Biochemist: The target is a galectin from the frog Ranoidea: MAADGVVLNHLNLQSGHCVEVKAIIPEGCKGFAINLGKDHKNYLLHFNARFDLHGDTHKIVCNSKEDNAWGVEQRESFFPFQEGSETSICFKYDKDKINVQLSSGENFSFPARFPSDVISFLSLEGIQLKCLTLE

The starting nanobody is: QVQLVESGGGLVQAGGSLRLSCTASGYISRIYFMAWYRQAPGKERELVAAILSTGSTDYADSVKGRFTISRDNTKNTVSLQMDSLKPEDTAVYYCNALISTSGSRRIDAFWGQGTQVTVSS

Computed backbone of the complex, before any changes:
């Protein structure tokens, strides 16, 4: 799926801080993604919520991308998303991991697979952004 | 208050051209992203074209080679040149931008009210 949403190249998310993404999941959404990293080819985290995508139903699939090469997938056992609903997801960058907290109460971590002083890139796919808050 | 105002829509025959314009006004600290979306009757809104803060552009496959997005940062204006228009391009076109209004830690998405484009055969 081609990128068809928001891209920011000047996100200054430093270790110890978080970014909260508030967005609306469209009706009929088959999946959405939130990407955090250095640029288009280098994601520390690809957060992919799949309603019905790539053979997955109601599955959170996370990965990294280095020099345009995908790493090993990490899959979660919960899926607290609904089509047509607003969602809020907080990503807290700690130097060796990204902690993900969902407004429904679930949380998990994803390892930072390559070094980065700051997360400078954010993009959204398949979801309608309302606002970003950095703390 | 930040507002996005679209102009340039109208009625045109197939094969014709239109140029849409969208200006962001109000207290603006920084614009991170500007885009055009469209929504045809009974259809979901879709991304048509986007322009990043880096100047890089992206287009829906259905408009590649026919539409050109550009921006004027000094006037906070994004434009969409639409050439070789087809009846399938008929829709309400919406401007979208991500904007921070002061040195705040918050970036909000803003939408214009839309401008109608009608392409007759």
């Amino acid at each position: 799926m081609a990128a068809d949403g928001v891209v920011l190249n000047h996100l200054n998310l430093q270790s110890g801080h978080c970014v909260e993404v508030k967005a609306i999941i469209p009706e009929g959404c088959k999946g959405f993604a939130i990407n955090l990293g250095k640029d288009h080819k280098n994601y520390l985290l690809h957060f992919n919520a799949r309603f019905d995508l790539h053979g997955d139903t109601h599955k959170i699939v996370c990965n990294s991308k280095e020099d345009n090469a995908w790493g090993v997938e990490q899959r979660e056992s919960f899926f607290p998303f609904q089509e047509g609903s607003e969602t809020s997801i907080c990503f807290k960058y700690d130097k060796d991991k990204i902690n993900v907290q969902l407004s429904s109460g679930e949380n998990f971590s994803f390892p930072a697979r390559f070094p980065s002083d700051v997360i400078s890139f954010l993009s959204l796919e398949g979801i309608q952004l309302k606002c970003l808050t950095l703390e | 208050q930040v507002q996005l105002v679209e102009s340039g829509g109208g009625l045109v025959q197939a094969g014709g051209s239109l140029r849409l314009s969208c200006t962001a006004s109000g207290y603006i600290s920084r614009i991170y992203f500007m885009a055009w979306y469209r929504q045809a009757p009974g259809k979901e809104r879709e991304l048509v074209a986007a322009i990043l803060s880096t100047g890089s552009t992206d287009y829906a496959d259905s408009v590649k080679g026919r539409f050109t997005i550009s921006r004027d940062n000094t006037k906070n204006t994004v434009s969409l040149q639409m050439d070789s228009l087809k009846p399938e391009d008929t829709a309400v076109y919406y401007c979208n931008a991500l904007i921070s209004t002061s040195g705040s830690r918050r970036i909000d998405a803003f939408w214009g009210q839309g401008t109608q484009v009608t392409v007759s055969s």

Where do they meet?

Structural biologist: Mainly along two target stretches, the loop from D4 to L11 and the strand from L129 to L134. The nanobody's CDR1 and CDR2 face the loop, while CDR3 pairs with the strand through backbone hydrogen bonds. Numbering is sequential along each chain. All structures are modeled, and every binding verdict is a prediction from a computed interface score.

Biochemist: What about swapping the nanobody's R to G at position 105 and D to K at 108?

Structural biologist: That variant is predicted to bind far more weakly. In CDR3, R105 pairs with and rests against target L134, while D108 only grazes the strand. Glycine may loosen the pairing, but no reliable pose emerges to check.

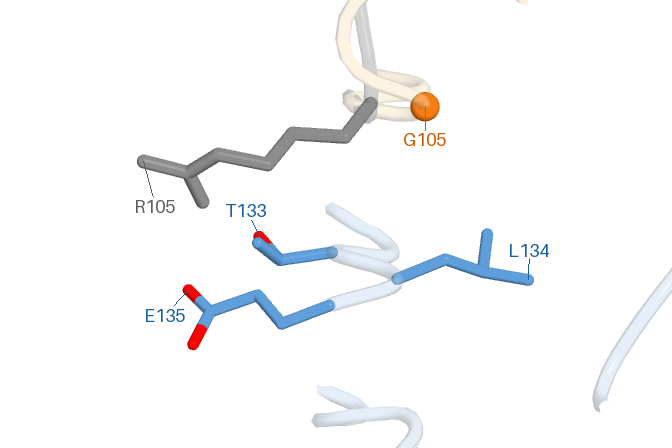
R to G at position 105, old side chain gray and new residue orange, with target T133, L134 and E135 in blue. Only one of the repeated predictions is pictured each time, with dashes for its possible hydrogen bonds; the text counts only contacts that most of the models share.

Biochemist: And F to P at position 33, with L to T at 98?

Structural biologist: It scores far below the start. F33 in CDR1 covers target G5 to V7, and L98 in CDR3 nestles against target V6, L8 and L129. The variant's placement is uncertain, but both swaps plausibly remove hydrophobic packing.

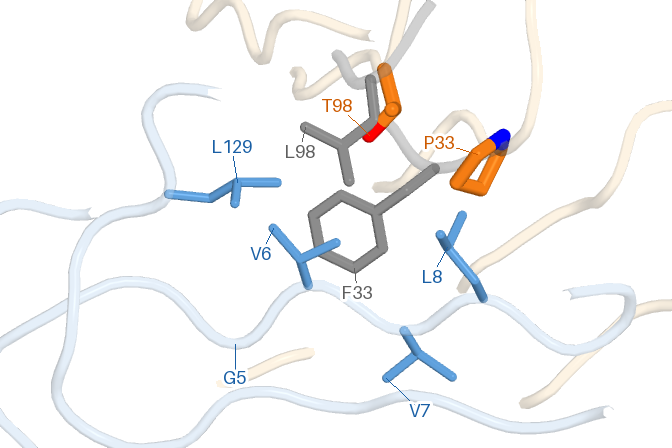
F to P at position 33 and L to T at 98, with target G5 to L8 and L129.

Biochemist: L to K at position 98, with D to Y at 108?

Structural biologist: Predicted binding is much weaker. Lysine would bring charge among those hydrophobic target residues, though there is no dependable pose to confirm it.

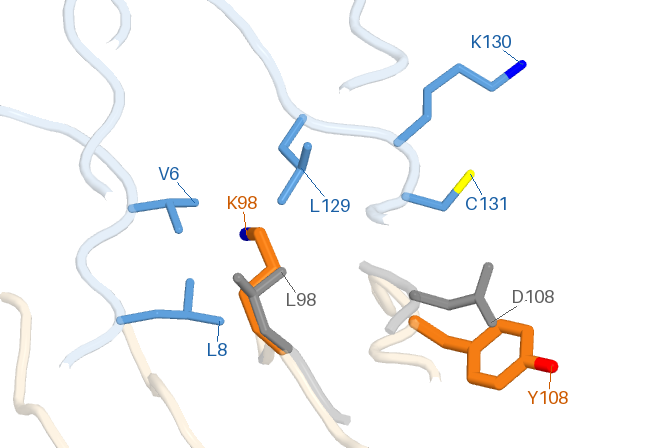
L to K at position 98 and D to Y at 108, overlaid on the earlier pose, with target V6, L8 and L129 to C131.

Biochemist: L to Q at position 52, with T to D at 54?

Structural biologist: These CDR2 swaps are predicted to strengthen binding, and the variant becomes the current lead. Where L52 leans on target V7, Q52 hydrogen-bonds to its backbone and touches N9. Position 54 trades packing against target N9 for a hydrogen bond to H10. The polar contacts may outweigh packing lost by nanobody R30, Y32 and I107.

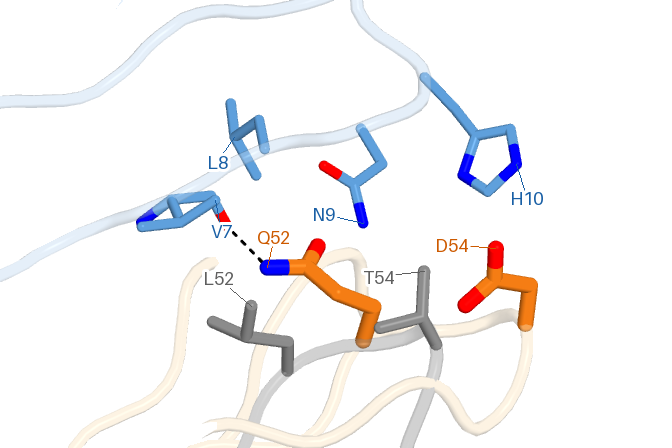
L to Q at position 52 and T to D at 54, with target V7 to H10.

Biochemist: Y to F at position 32, with R to Y at 106?

Structural biologist: That scores below the current lead. Either ring at 32 just brushes target L8. Y106 settles against target T133, but Q52 loses packing with target N9, and R105 with target L134, perhaps a poor trade.

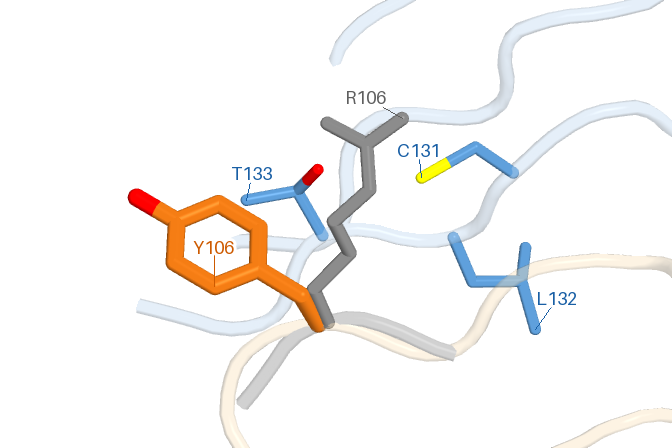
R to Y at position 106, with target C131 to T133.

Biochemist: S to N at position 56, with I to F at 107?

Structural biologist: This variant is predicted to bind more tightly, so both swaps carry forward. Position 56 exchanges a hydrogen bond to target N9 for packing against H10. F107 keeps the backbone bond to target L132 and reaches L134. The pose shifts, with framework Y37 replacing Q52 in bonding to target V7, and neither swap can take sole credit.

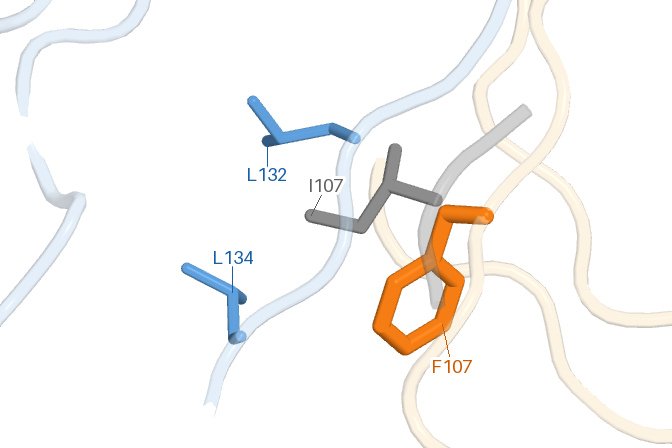
I to F at position 107, with target L132 and L134.

Biochemist: D to E at position 58, with L to S at 98?

Structural biologist: They are predicted to weaken binding sharply. D58 hydrogen-bonds to target N9, and L98 contacts target L8 and L129. Serine is probably too small and polar there, though the variant cannot be placed reliably.

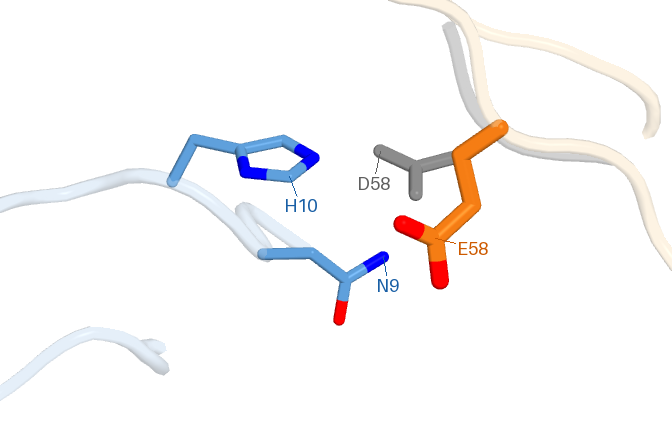
D to E at position 58, overlaid on the earlier pose, with target N9 and H10.

Biochemist: N to D at position 56, with T to V at 57?

Structural biologist: Weaker binding is predicted. D56 adds a hydrogen bond to target H10, but position 57 loses its faint contact there and Q52 loses its bond to that residue's backbone. One bond may simply displace another.

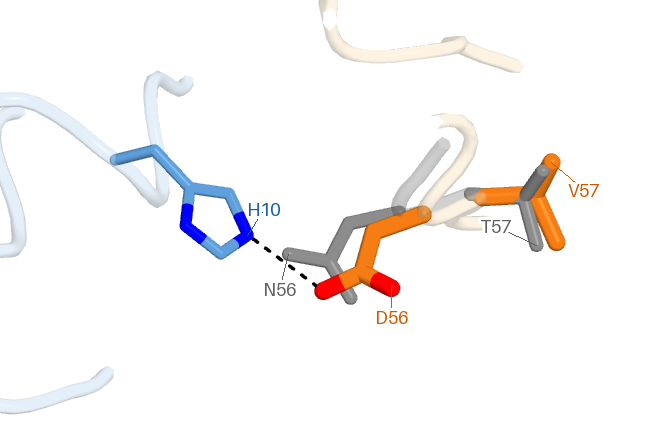
N to D at position 56 and T to V at 57, old binder overlaid on the new pose, with target H10.

Biochemist: A to P at position 109 alone?

Structural biologist: It scores far below the current lead. Packing against target L129 and K130 survives, but the backbone bond to K130 disappears. Proline has no amide hydrogen to donate, which likely disrupts the strand pairing.

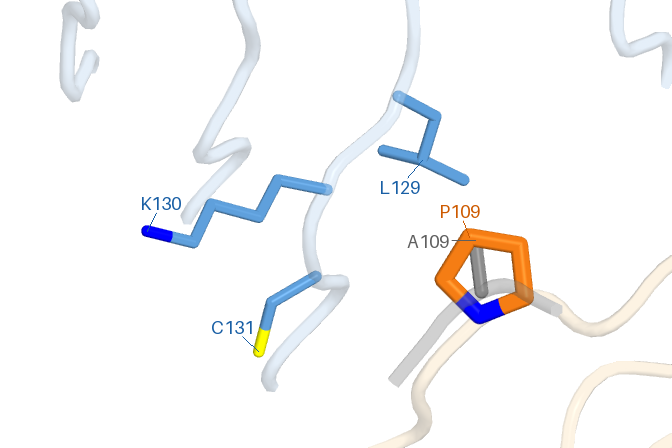
A to P at position 109, with target L129 to C131.

Biochemist: D to T at position 58, with A to D at 109?

Structural biologist: The pair is predicted to weaken binding greatly. D109 keeps alanine's strand contacts, but T58 lets go of target N9, and the shifted pose costs Y37 and L47 their contacts with target V7. The damage may lie along the loop.

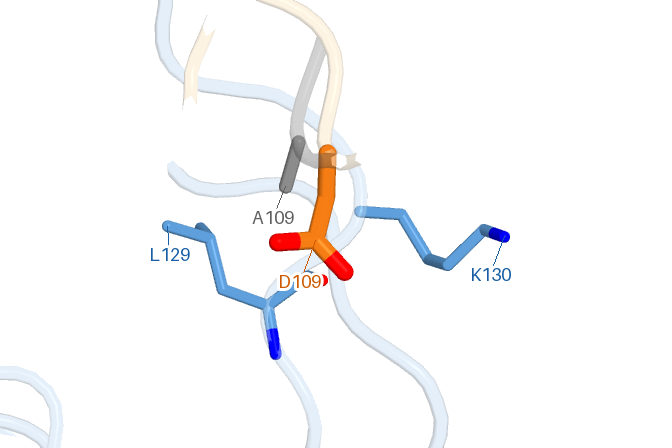
A to D at position 109, with target L129 and K130.

Biochemist: Y to M at position 32, with R to W at 105?

Structural biologist: This one scores below the current lead. M32 trades target L8 for L132. W105 still pairs with target L134 but lacks arginine's additional hydrogen bond, and D58 loses its bond to target N9. Either loss could contribute.

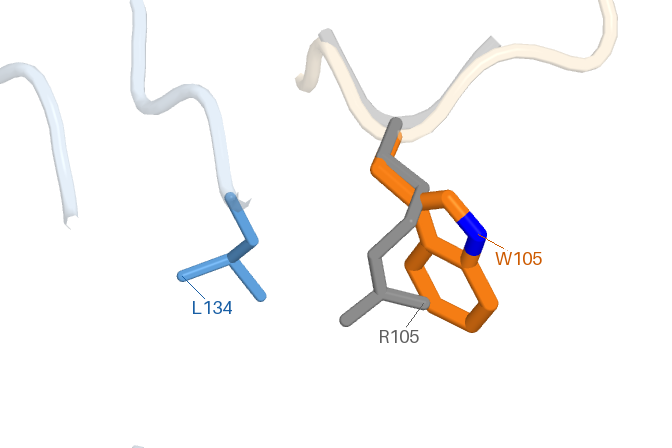
R to W at position 105, with target L134.

Biochemist: Y to F at position 32, with D to G at 108?

Structural biologist: Predicted binding is about unchanged, and the current lead stays. F32 retains packing against target L8 and L134, suggesting the hydroxyl is dispensable, while position 108 remains peripheral.

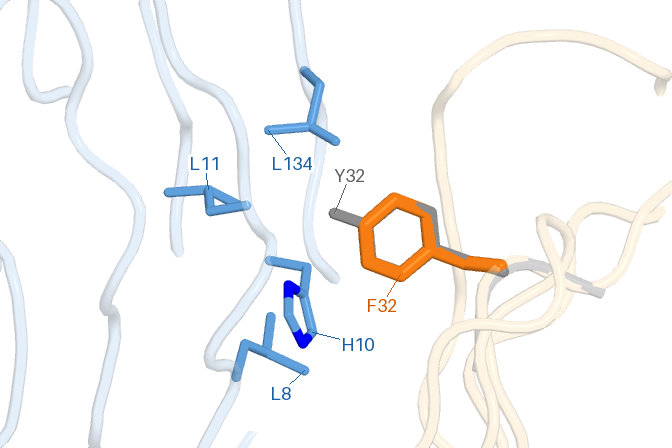
Y to F at position 32, with target L8, H10, L11 and L134.

Biochemist: F to W at position 33, with L to K at 98?

Structural biologist: That is predicted to bind much more weakly. Both original residues lie against target L8. Added bulk or buried charge could interfere, but no trustworthy pose distinguishes them.

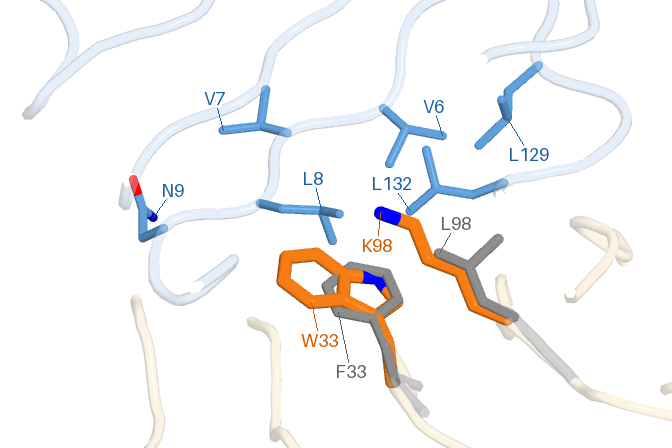
F to W at position 33 and L to K at 98, overlaid on the earlier pose, with target V6 to N9, L129 and L132.

Biochemist: D to L at position 58, with F to I at 107?

Structural biologist: It falls far below the current lead. Leucine cannot make aspartate's hydrogen bond to target N9, and I107 packs against target L132 instead of L134. The nanobody shifts, also losing Y37's bond to target V7.

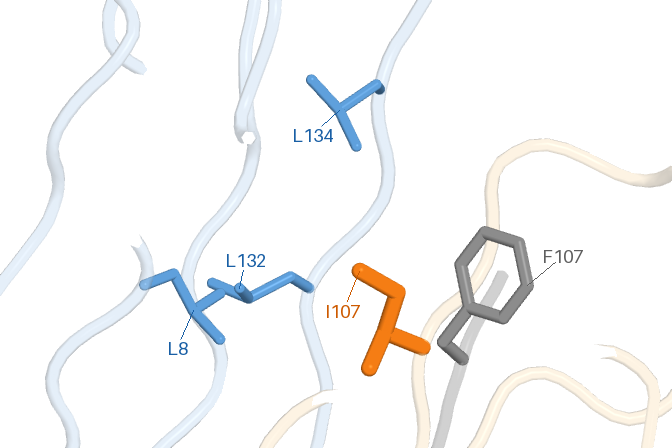
F to I at position 107, with target L8, L132 and L134.

Biochemist: L to E at position 98 by itself?

Structural biologist: A large weakening is predicted, with no convincing pose. This isolates position 98: its hydrophobic target neighbors, L8 and L129, probably tolerate charge poorly, consistent with every polar replacement tried there.

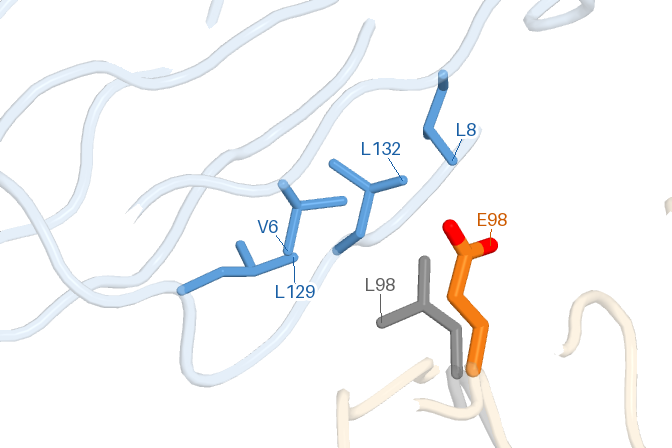
L to E at position 98, overlaid on the earlier pose, with target V6, L8, L129 and L132.

Biochemist: Y to W at position 32, with D to E at 108?

Structural biologist: It scores roughly level with the current lead and is not kept. The larger ring adds target L11, while E108 stays marginal. R105 and F107 each lose a contact with target L134, possibly offsetting the gain.

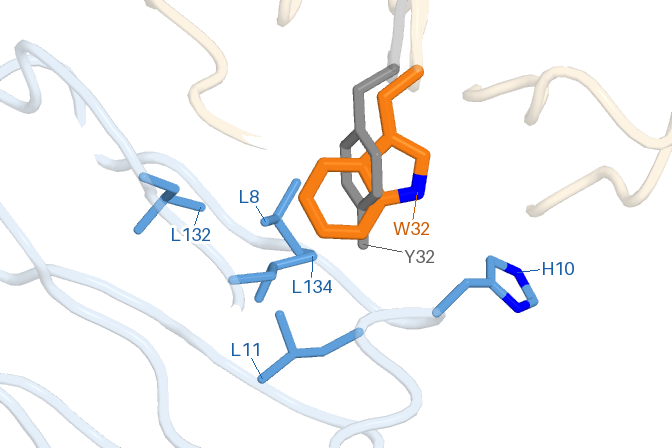
Y to W at position 32, with target L8, L11 and L134.

Biochemist: N to D at position 56, with D to P at 108?

Structural biologist: The variant is predicted to bind more weakly. D56 still touches target H10, and P108 gains packing against target C131. F107 leaves target L134, but that also happens in variants that score level, so the contacts don't explain this.

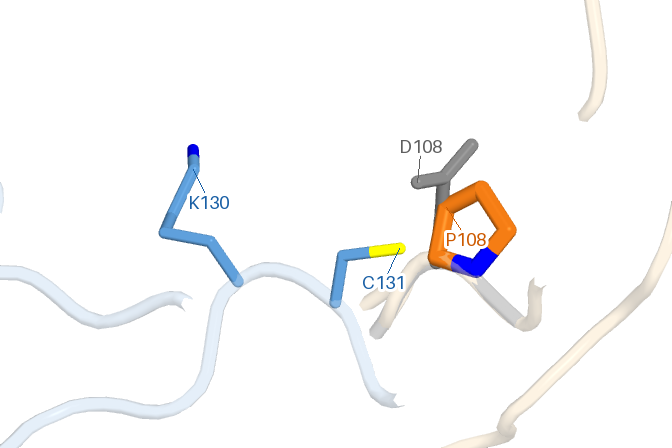
D to P at position 108, with target K130 and C131.

Biochemist: F to L at position 33?

Structural biologist: It scores above the current lead and replaces it. Leucine only skims target L8, where phenylalanine packs against it. A smaller side chain might ease crowding, but the contacts offer no clear reason.

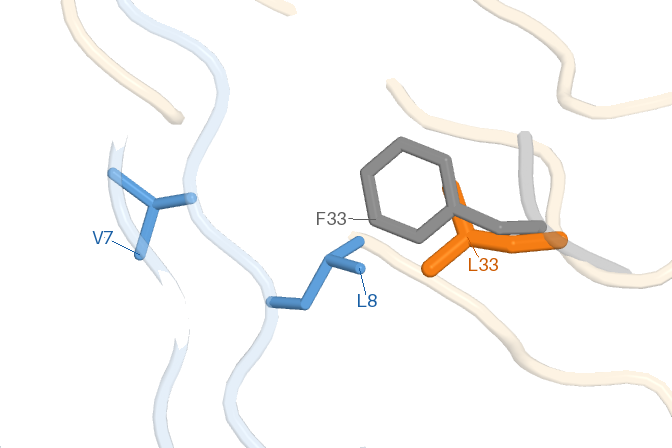
F to L at position 33, with target V7 and L8.

Biochemist: Which design comes out best overall?

Structural biologist: That one, predicted to bind far more tightly than the start. It carries L33, Q52, D54, N56 and F107: QVQLVESGGGLVQAGGSLRLSCTASGYISRIYLMAWYRQAPGKERELVAAIQSDGNTDYADSVKGRFTISRDNTKNTVSLQMDSLKPEDTAVYYCNALISTSGSRRFDAFWGQGTQVTVSS

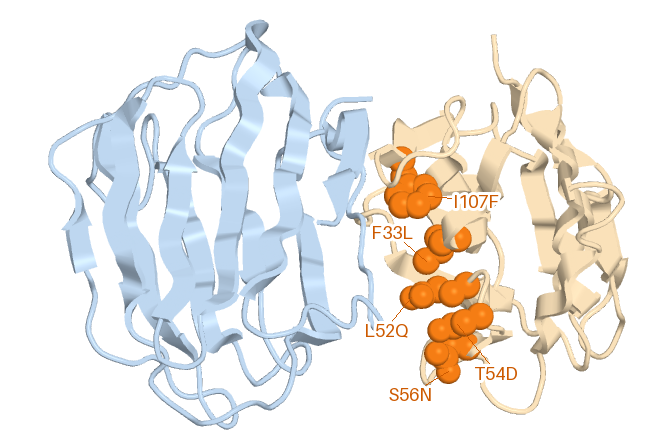
The final complex, target pale blue and binder pale orange, with side chains that differ from the start as orange spheres.

Biochemist: So what does this target want from a binder?

Structural biologist: The predictions favor a CDR3 whose backbone at 105, 107 and 109 pairs with target L134, L132 and K130, with R105 and F107 resting on target L134. They favor hydrophobic leucine at 98 against target L8, an aromatic ring at 32, and leucine over phenylalanine at 33.

Around target N9 and H10, they favor polar CDR2 side chains: Q52, N56 and D58, plus D54, whose contribution is never separated from Q52's. Framework Y37 and L47 hold target V7.

They argue against polar or charged residues at 98, proline at 109 and, less certainly because those swaps come in pairs, replacing D58 or R105 or putting aspartate at 56.